Biochemist: A phenylalanine sits in a loop of our target, Trafficking protein particle complex subunit 2-like protein from Hemiptera. How does the minibinder meet it?

The target sequence is MAVCIAVIGKENAPKYVACYEPEEELDFHYKVHMSLDIIQEKLQPEKRVEDLYLGLLYSTEEHRLYGYVTNTKIKFVVVFKSTSLPRENEIKAMMKNIHSAYIDVICNPFYIPGEMIKSKKFDKSAKSMLTRSSTKEN

The starting binder is MKLRLLIIIEDNGETIERIVDIEDEEEVEEFKNMSPKERIDKMFTSLSEYKDSEISIIFTLDGKKYYANNDKYGGEIYELN

Predicted starting complex, target first:
Amino acid sequence: MAVCIAVIGKENAPKYVACYEPEEELDFHYKVHMSLDIIQEKLQPEKRVEDLYLGLLYSTEEHRLYGYVTNTKIKFVVVFKSTSLPRENEIKAMMKNIHSAYIDVICNPFYIPGEMIKSKKFDKSAKSMLTRSSTKEN
Amino acid sequence: MKLRLLIIIEDNGETIERIVDIEDEEEVEEFKNMSPKERIDKMFTSLSEYKDSEISIIFTLDGKKYYANNDKYGGEIYELN
């Protein structure tokens, strides 16, 4: 289950930020800022990137931050609690779902590049990933 | 009334296809009142991060189908039968 999700534009401006617990948003903004340097190093100009999924960016005692970058240099950062970390293939699938939802945003001719994502469909999709807190049973 | 677009982006040998339905009446009316050039600018500005990719759009407006593309000369819109 993710505790925070961010979409970050190619010029490193946030396009979307959401946390399951709103009081964590300030700390998340700080963590996203720290993650940008790590993402930059993984995208060195001469590197070959065959997989958009960056994996673990960095960890704190309580959190694990994962990254993903599109071919158009849009970045996704997702935060998990260390005690409730999903399997890596589930994290990768979540990133691909965010990517697909993002493409839907930019395909709308009324979306203005550089602005925050205001799509209700995107917001619902992203928040559904934040509210997944336990094993599906009900 | 609605505006439906089929968007095809050729990105690094991969084909991305999306269907977009615009049902907000104010947005549809705005699009209907645009000139061909304004429509090209609107459609391809939202996709500007793919400006170096080939993009094709088929859209339906008032029962007529149109084809639009981006090319290095500013793009073109054609009415389809």
């Amino acid at each position: 289950m993710a505790v925070c999700i961010a979409v970050i534009g190619k010029e490193n401006a946030p396009k979307y930020v959401a946390c399951y617990e709103p009081e964590e948003e300030l700390d998340f903004h700080y963590k996203v800022h720290m993650s940008l340097d790590i993402i930059q190093e993984k995208l060195q100009p001469e590197k070959r990137v065959e997989d958009l999924y960056l994996g673990l960016l960095y960890s704190t005692e309580e959190h694990r931050l994962y990254g993903y970058v599109t071919n158009t240099k849009i970045k996704f950062v997702v935060v998990f609690k260390s005690t409730s970390l999903p399997r890596e293939n589930e994290i990768k699938a979540m990133m691909k779902n965010i990517h697909s939802a993002y493409i839907d945003v930019i395909c709308n001719p009324f979306y203005i590049p550089g602005e925050m994502i205001k799509s209700k469909k995107f917001d619902k999709s992203a928040k559904s990933m934040l509210t997944r807190s336990s094993t599906k049973e009900n | 009334m609605k505006l439906r677009l089929l968007i095809i982006i050729e990105d690094n040998g991969e084909t991305i296809e999306r269907i977009v339905d615009i049902e907000d009446e104010e947005e549809v009316e705005e699009f209907k009142n645009m000139s061909p050039k304004e429509r090209i600018d609107k459609m391809f500005t939202s996709l500007s991060e793919y400006k170096d990719s080939e993009i094709s759009i088929i859209f339906t407006l008032d029962g007529k189908k149109y084809y639009a593309n981006n090319d290095k000369y500013g793009g073109e819109i054609y009415e389809l039968n």

Structural biologist: The structures come from modelling, and their effects on binding are computed rather than measured. That phenylalanine, F110, is surrounded by the binder's I22, E27, E30, F31 and K42. The binder's first two strands and second helix also meet a target helix bearing S100, I103, D104, I106 and C107, while a binder loop reaches target T72 and Y102.

Biochemist: The first trial changes the binder's D to N at position 11 and E to K at position 27. What happens?

Structural biologist: Predicted binding is weaker, so the starting design remains the running best. Residue 11, in the first strand, still grazes target N71, and residue 27, in the first helix, still rests against target F110. Binder E49 trades target I106 for I74. Both mutations remove negative charge, but the contacts offer no clear explanation.

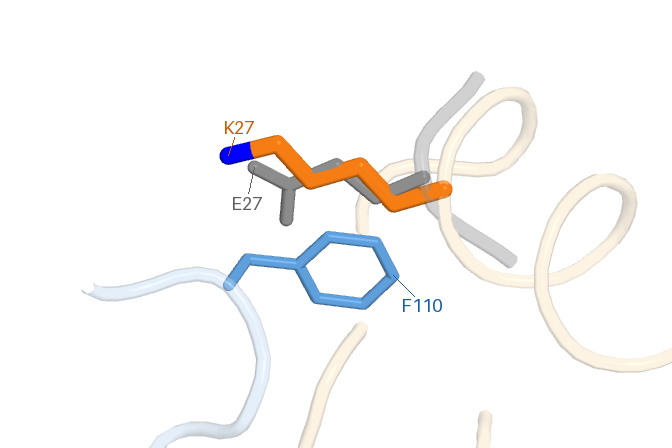
E to K at position 27 beside target F110, with the old side chain gray, the new one orange and target residues blue. Dashes in these pictures mark polar contacts in a single prediction; the text follows the consensus of the predictions, so the two can differ.

Biochemist: What about E to F at position 27 with E to N at position 49?

Structural biologist: That is predicted to impair binding greatly, and the binder cannot be placed reliably. In the running best, the loop residue E49 hydrogen-bonds to target T72 and Y102. A shorter, neutral asparagine may fail to bridge them, though the new phenylalanine could also contribute.

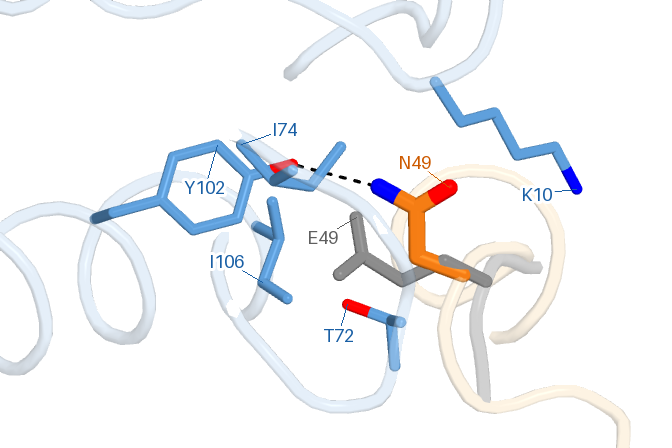
E to N at position 49, with target T72, I74, Y102 and I106.

Biochemist: And S to L at position 46 with L to Q at position 47, in the second helix?

Structural biologist: This is expected to be a much weaker binder, with no trustworthy bound arrangement. Binder S46 originally hydrogen-bonds to the target backbone at I106 and N108, while L47 lies against target I106 and C107. Replacing the small hydroxyl with bulk, and the hydrophobic neighbour with an amide, plausibly spoils both fits.

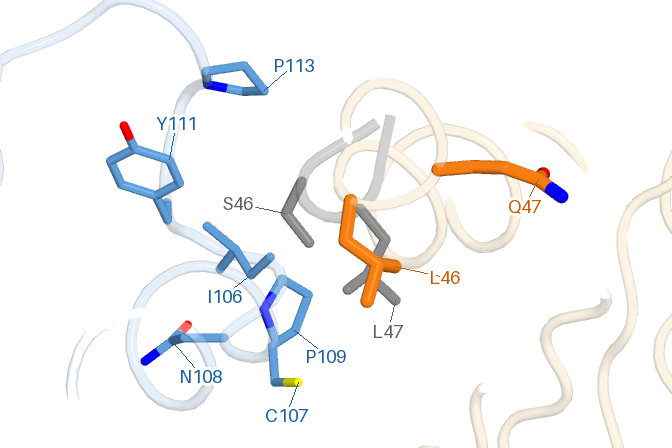
S to L at position 46 and L to Q at position 47, overlaid on the earlier pose near target I106, C107, N108 and P109.

Biochemist: What comes of F to Y at position 59 and I to Q at position 77?

Structural biologist: The pair is predicted to improve binding, and both mutations enter the running best. These positions, in the third and fifth strands, become more polar but make no consistent target contact before or after. Binder E49 gains packing against target I74. Any benefit may be indirect, and the contacts leave its cause unclear.

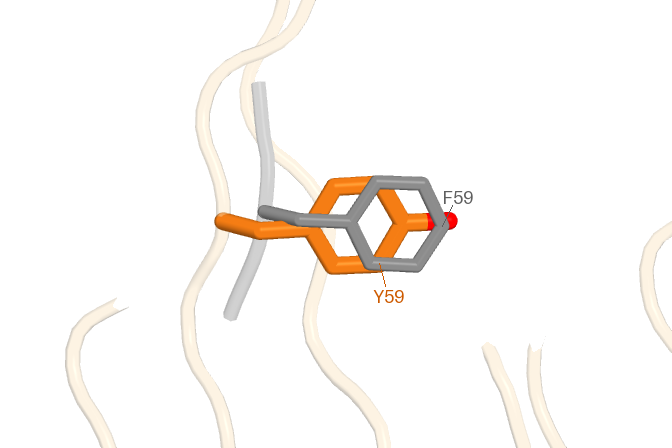
F to Y at position 59, with no target residue near enough to draw.

Biochemist: On that background, how do L to V at position 5 and V to L at position 20 fare?

Structural biologist: They are predicted to weaken binding and are dropped. Shortening residue 5 in the first strand nearly removes its contact with target P109. In the second strand, L20 keeps target C107 but exchanges N108 for D104. Looser proline packing or a hydrocarbon beside a carboxylate could explain the loss.

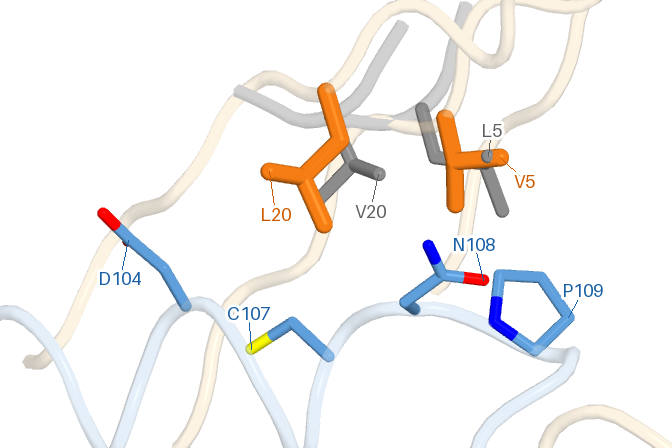
V to L at position 20 and L to V at position 5, with target D104, C107, N108 and P109.

Biochemist: What about D to S at position 11 and M to E at position 43?

Structural biologist: Predicted binding is far weaker, and the binder's placement becomes uncertain. Beforehand, D11 only brushes target N71, and M43, in the second helix, only brushes target P109. Such light contacts explain little, although a charge replacing methionine might disturb the binder's own packing.

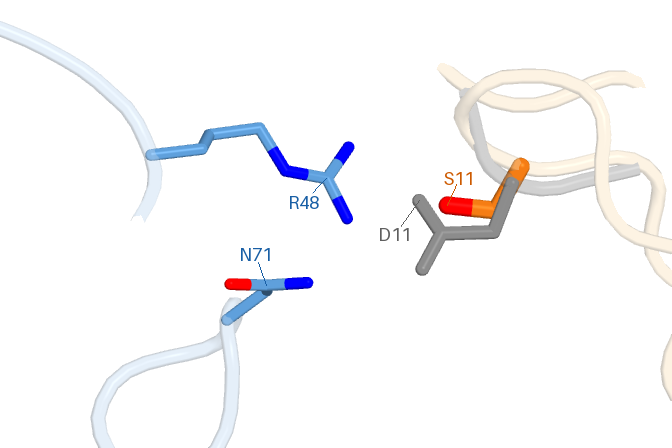
D to S at position 11, overlaid on the earlier pose near target R48 and N71.

Biochemist: And D to E at position 11 with E to Y at position 27?

Structural biologist: Predicted binding is about the same, so the running best stands. Binder E11 lightly touches target N71 and T72, and Y27 meets target F110 as the glutamate does. Offering that phenylalanine another aromatic neighbour brings no evident gain in this pairing.

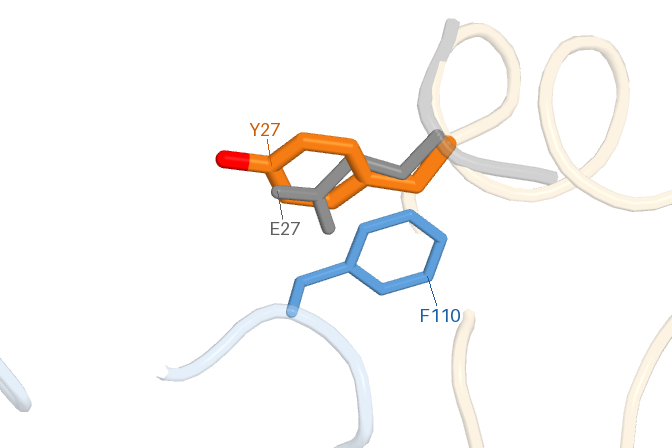
E to Y at position 27, beside target F110.

Biochemist: What follows from L to K at position 5 and R to V at position 18?

Structural biologist: These mutations are predicted to impair binding. Binder K5 keeps target P109 and adds a hydrogen bond to the C107 backbone. In the second strand, V18 retains packing against target I103 and C107 but loses arginine's hydrogen bond to S100 and salt bridge with D104. Those losses may outweigh the new bond.

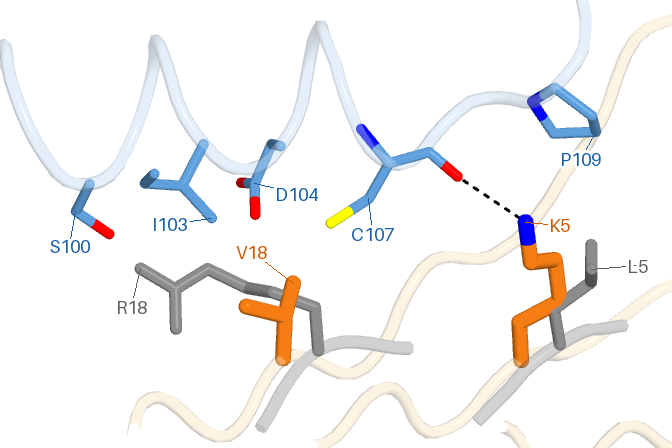
R to V at position 18 and L to K at position 5, with target S100, I103, D104, C107 and P109.

Biochemist: How about I to V at position 7 and R to K at position 18?

Structural biologist: Predicted binding is stronger, and both are carried forward. Binder V7, in the first strand, still meets target C107. K18 preserves arginine's interactions, including the salt bridge with target D104, and adds a hydrogen bond to the S100 backbone plus packing against S100 and D104. Lysine may fit this helix more closely, though the trial cannot separate the mutations. Elsewhere, binder D11 gains a hydrogen bond to target N71, M43 settles against target P109, and Y50 replaces I16 against target I103.

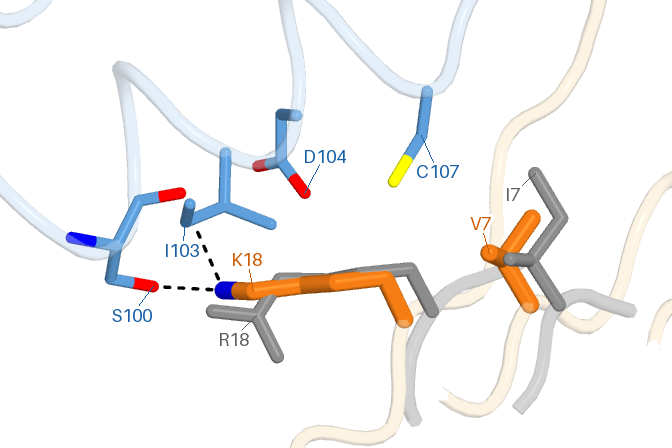
R to K at position 18 and I to V at position 7, with target S100, I103, D104 and C107.

Biochemist: From there, what do E to S at position 29 and E to D at position 49 do?

Structural biologist: The variant is expected to be a weaker binder and is set aside. Residue 29, in the first helix, has no lasting target contact either way. Binder D49 keeps the hydrogen bond to target Y102 and gains a salt bridge with target K10, but loses the T72 hydrogen bond and packing against I74 and I106. This suggests that reach matters even when charge is preserved.

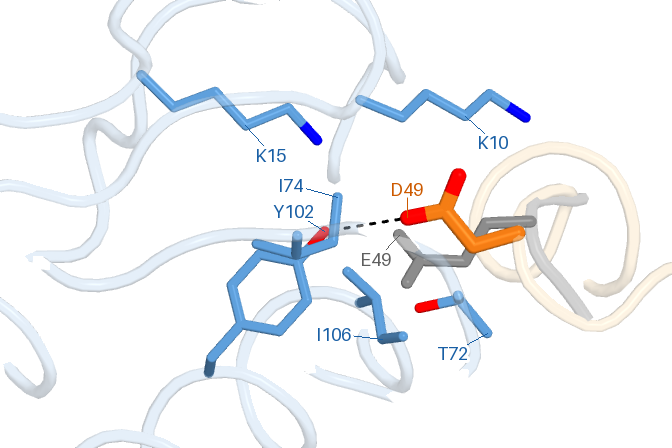
E to D at position 49, with target K10, T72, I74, Y102 and I106.

Biochemist: What about K to L at position 42 and Y to Q at position 50?

Structural biologist: Together they are predicted to weaken binding sharply. L42, in the binder's second helix, still contacts target P109 and F110. In the loop, Q50 keeps target I106 but loses T72 and I103, so the broad tyrosine ring is probably missed. Binder D11, E30 and M43 lose interactions too, and removing the lysine may contribute.

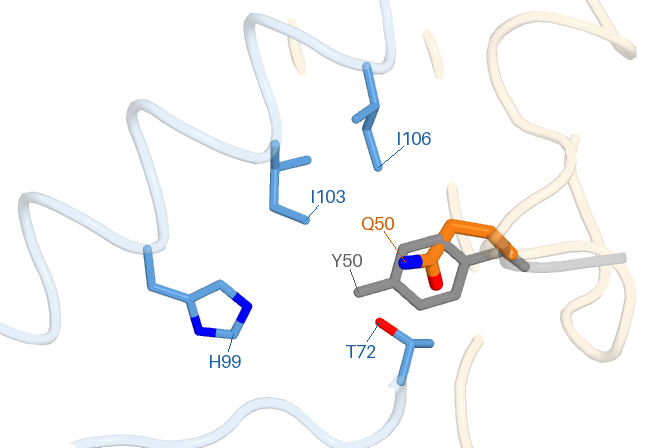
Y to Q at position 50, with target T72, H99, I103 and I106.

Biochemist: And I to V at position 22 with E to D at position 27?

Structural biologist: Predicted binding is essentially unchanged, and neither is kept. Both shorter side chains still reach target F110, although residue 22, in the second strand, loses target N108. This edge appears to tolerate modest trimming.

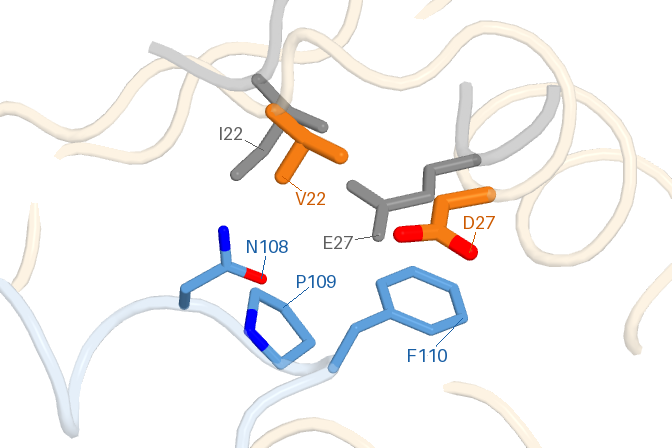
I to V at position 22 and E to D at position 27, with target N108, P109 and F110.

Biochemist: What if D to H at position 11 accompanies E to D at position 27?

Structural biologist: Expected binding stays level, leaving the running best in place. Binder H11 leans against target N71 instead of hydrogen-bonding to it, and D27 retains target F110. The N71 hydrogen bond therefore seems dispensable.

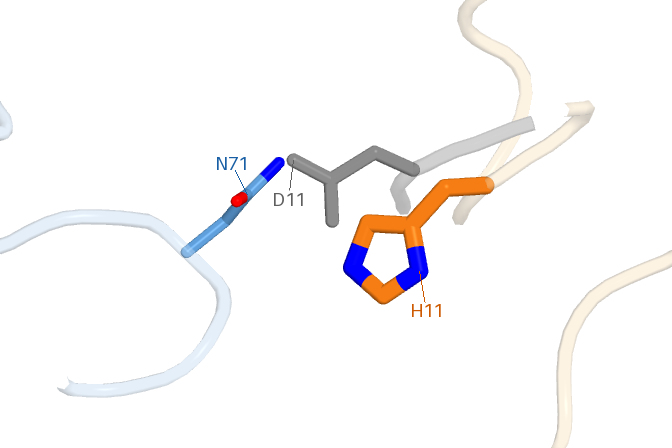
D to H at position 11, beside target N71.

Biochemist: How do V to F at position 20 and S to D at position 46 fare?

Structural biologist: They are predicted to impair binding severely, and no dependable complex emerges. Phenylalanine may crowd the spot where binder V20 meets target C107 and N108. Aspartate ordinarily cannot donate a hydrogen bond as serine can, and would put a charge near the target backbone. Either could be responsible.

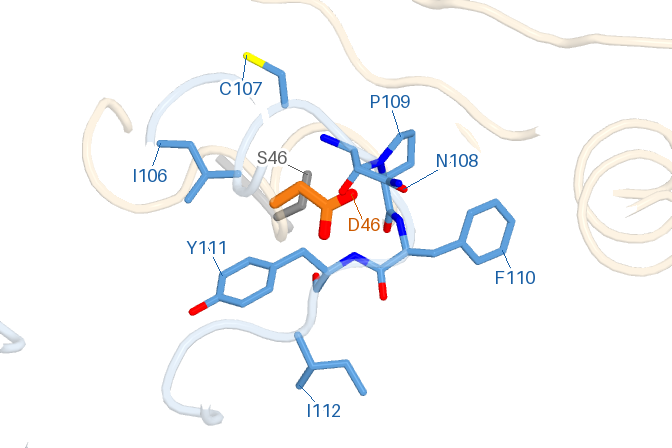
S to D at position 46, overlaid on the earlier pose near target I106, C107, N108, P109 and Y111.

Biochemist: What about K to E at position 18 and E to A at position 49?

Structural biologist: Predicted binding is much weaker. Binder E18 loses hydrogen bonding to target S100 and puts a negative charge beside D104, where lysine forms a salt bridge. A49 retains only packing against target T72, with no hydrogen bond to it or Y102. Repulsion and lost polar contacts probably both count.

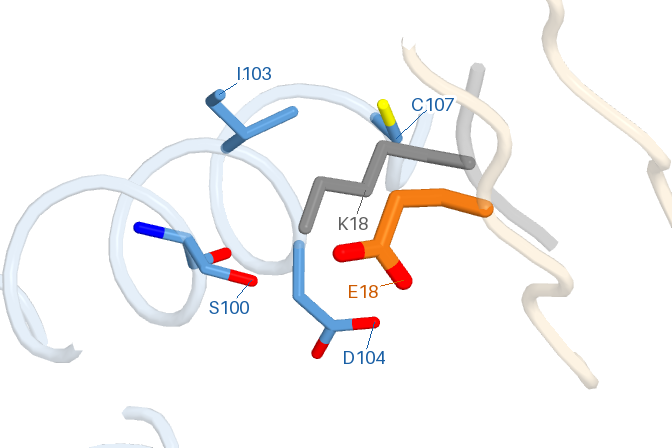
K to E at position 18, with target S100, I103, D104 and C107.

Biochemist: And I to V at position 16 with K to Y at position 18, both in the second strand?

Structural biologist: That is expected to be a far weaker binder. Residue 16 loses its faint contact with target I103. Y18 keeps only target I103, giving up S100, D104 and C107. As with valine and glutamate here, the missing positive charge is a likely cause, though each comes with another mutation.

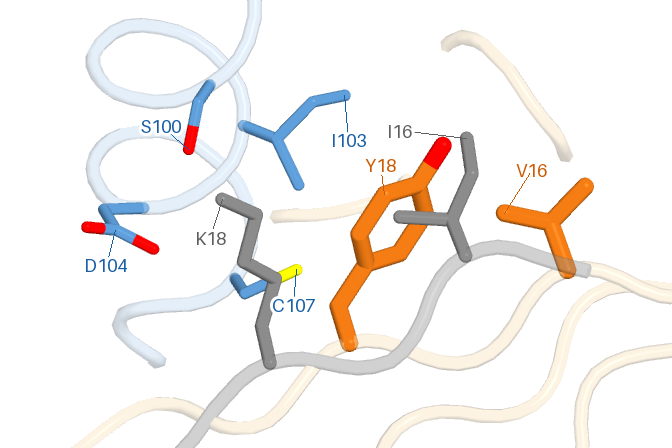
K to Y at position 18 and I to V at position 16, with target S100, I103, D104 and C107.

Biochemist: What happens with E to F at position 30 and M to E at position 43?

Structural biologist: The pair is predicted to weaken binding greatly, leaving the binder's position unresolved. In the running best, E30 in the first helix lies against target F110, and M43 against target P109. Both trials with glutamate at 43 end this way, suggesting that it suits this hydrophobic spot poorly, although neither isolates it.

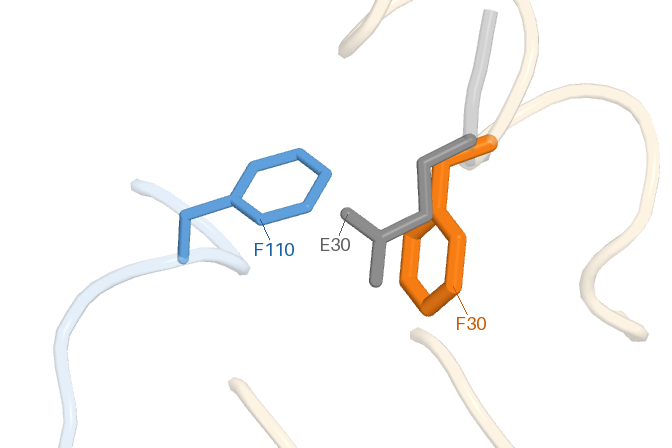
E to F at position 30, overlaid on the earlier pose beside target F110.

Biochemist: Which design comes out best overall?

Structural biologist: The one combining F to Y at position 59, I to Q at position 77, I to V at position 7 and R to K at position 18. Its predicted binding is stronger than the starting design's, and its interface is modelled with confidence.

Its sequence is MKLRLLVIIEDNGETIEKIVDIEDEEEVEEFKNMSPKERIDKMFTSLSEYKDSEISIIYTLDGKKYYANNDKYGGEQYELN

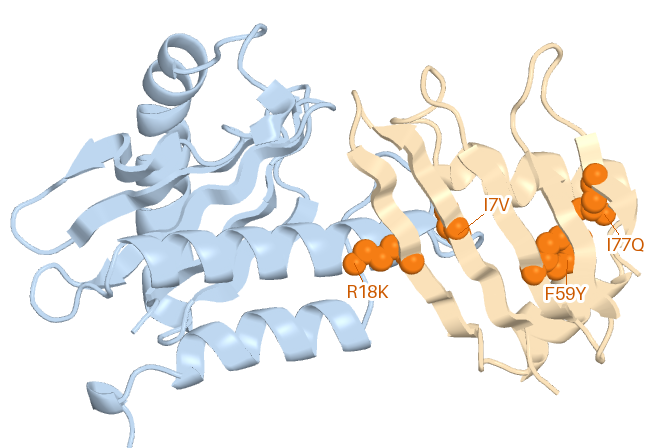
The whole final complex, with the target pale blue, the binder pale orange and side chains that differ from the start as orange spheres.

Biochemist: So what does this target want from a binder?

Structural biologist: Because the mutations come in pairs, individual preferences are inferences. The predictions favor a positive side chain at binder position 18, particularly lysine alongside V7, facing target S100 and D104. They favor a small hydrogen-bond donor, serine, at 46 against the target backbone, and glutamate at 49, long enough to bond with both target T72 and Y102.

Around those anchors, they favor hydrophobic packing: binder L5 and M43 on target P109, a compact V20 on target C107, and L47 and the aromatic Y50 on target I106. Target F110 stays surrounded, though binder positions 22 and 27 accept some variation, as does the peripheral position 11.

They argue against neutral or negative residues at binder position 18, bulk at 20, glutamate at 43, bulk or charge at 46, shorter side chains at 49, and glutamine at 47 or 50.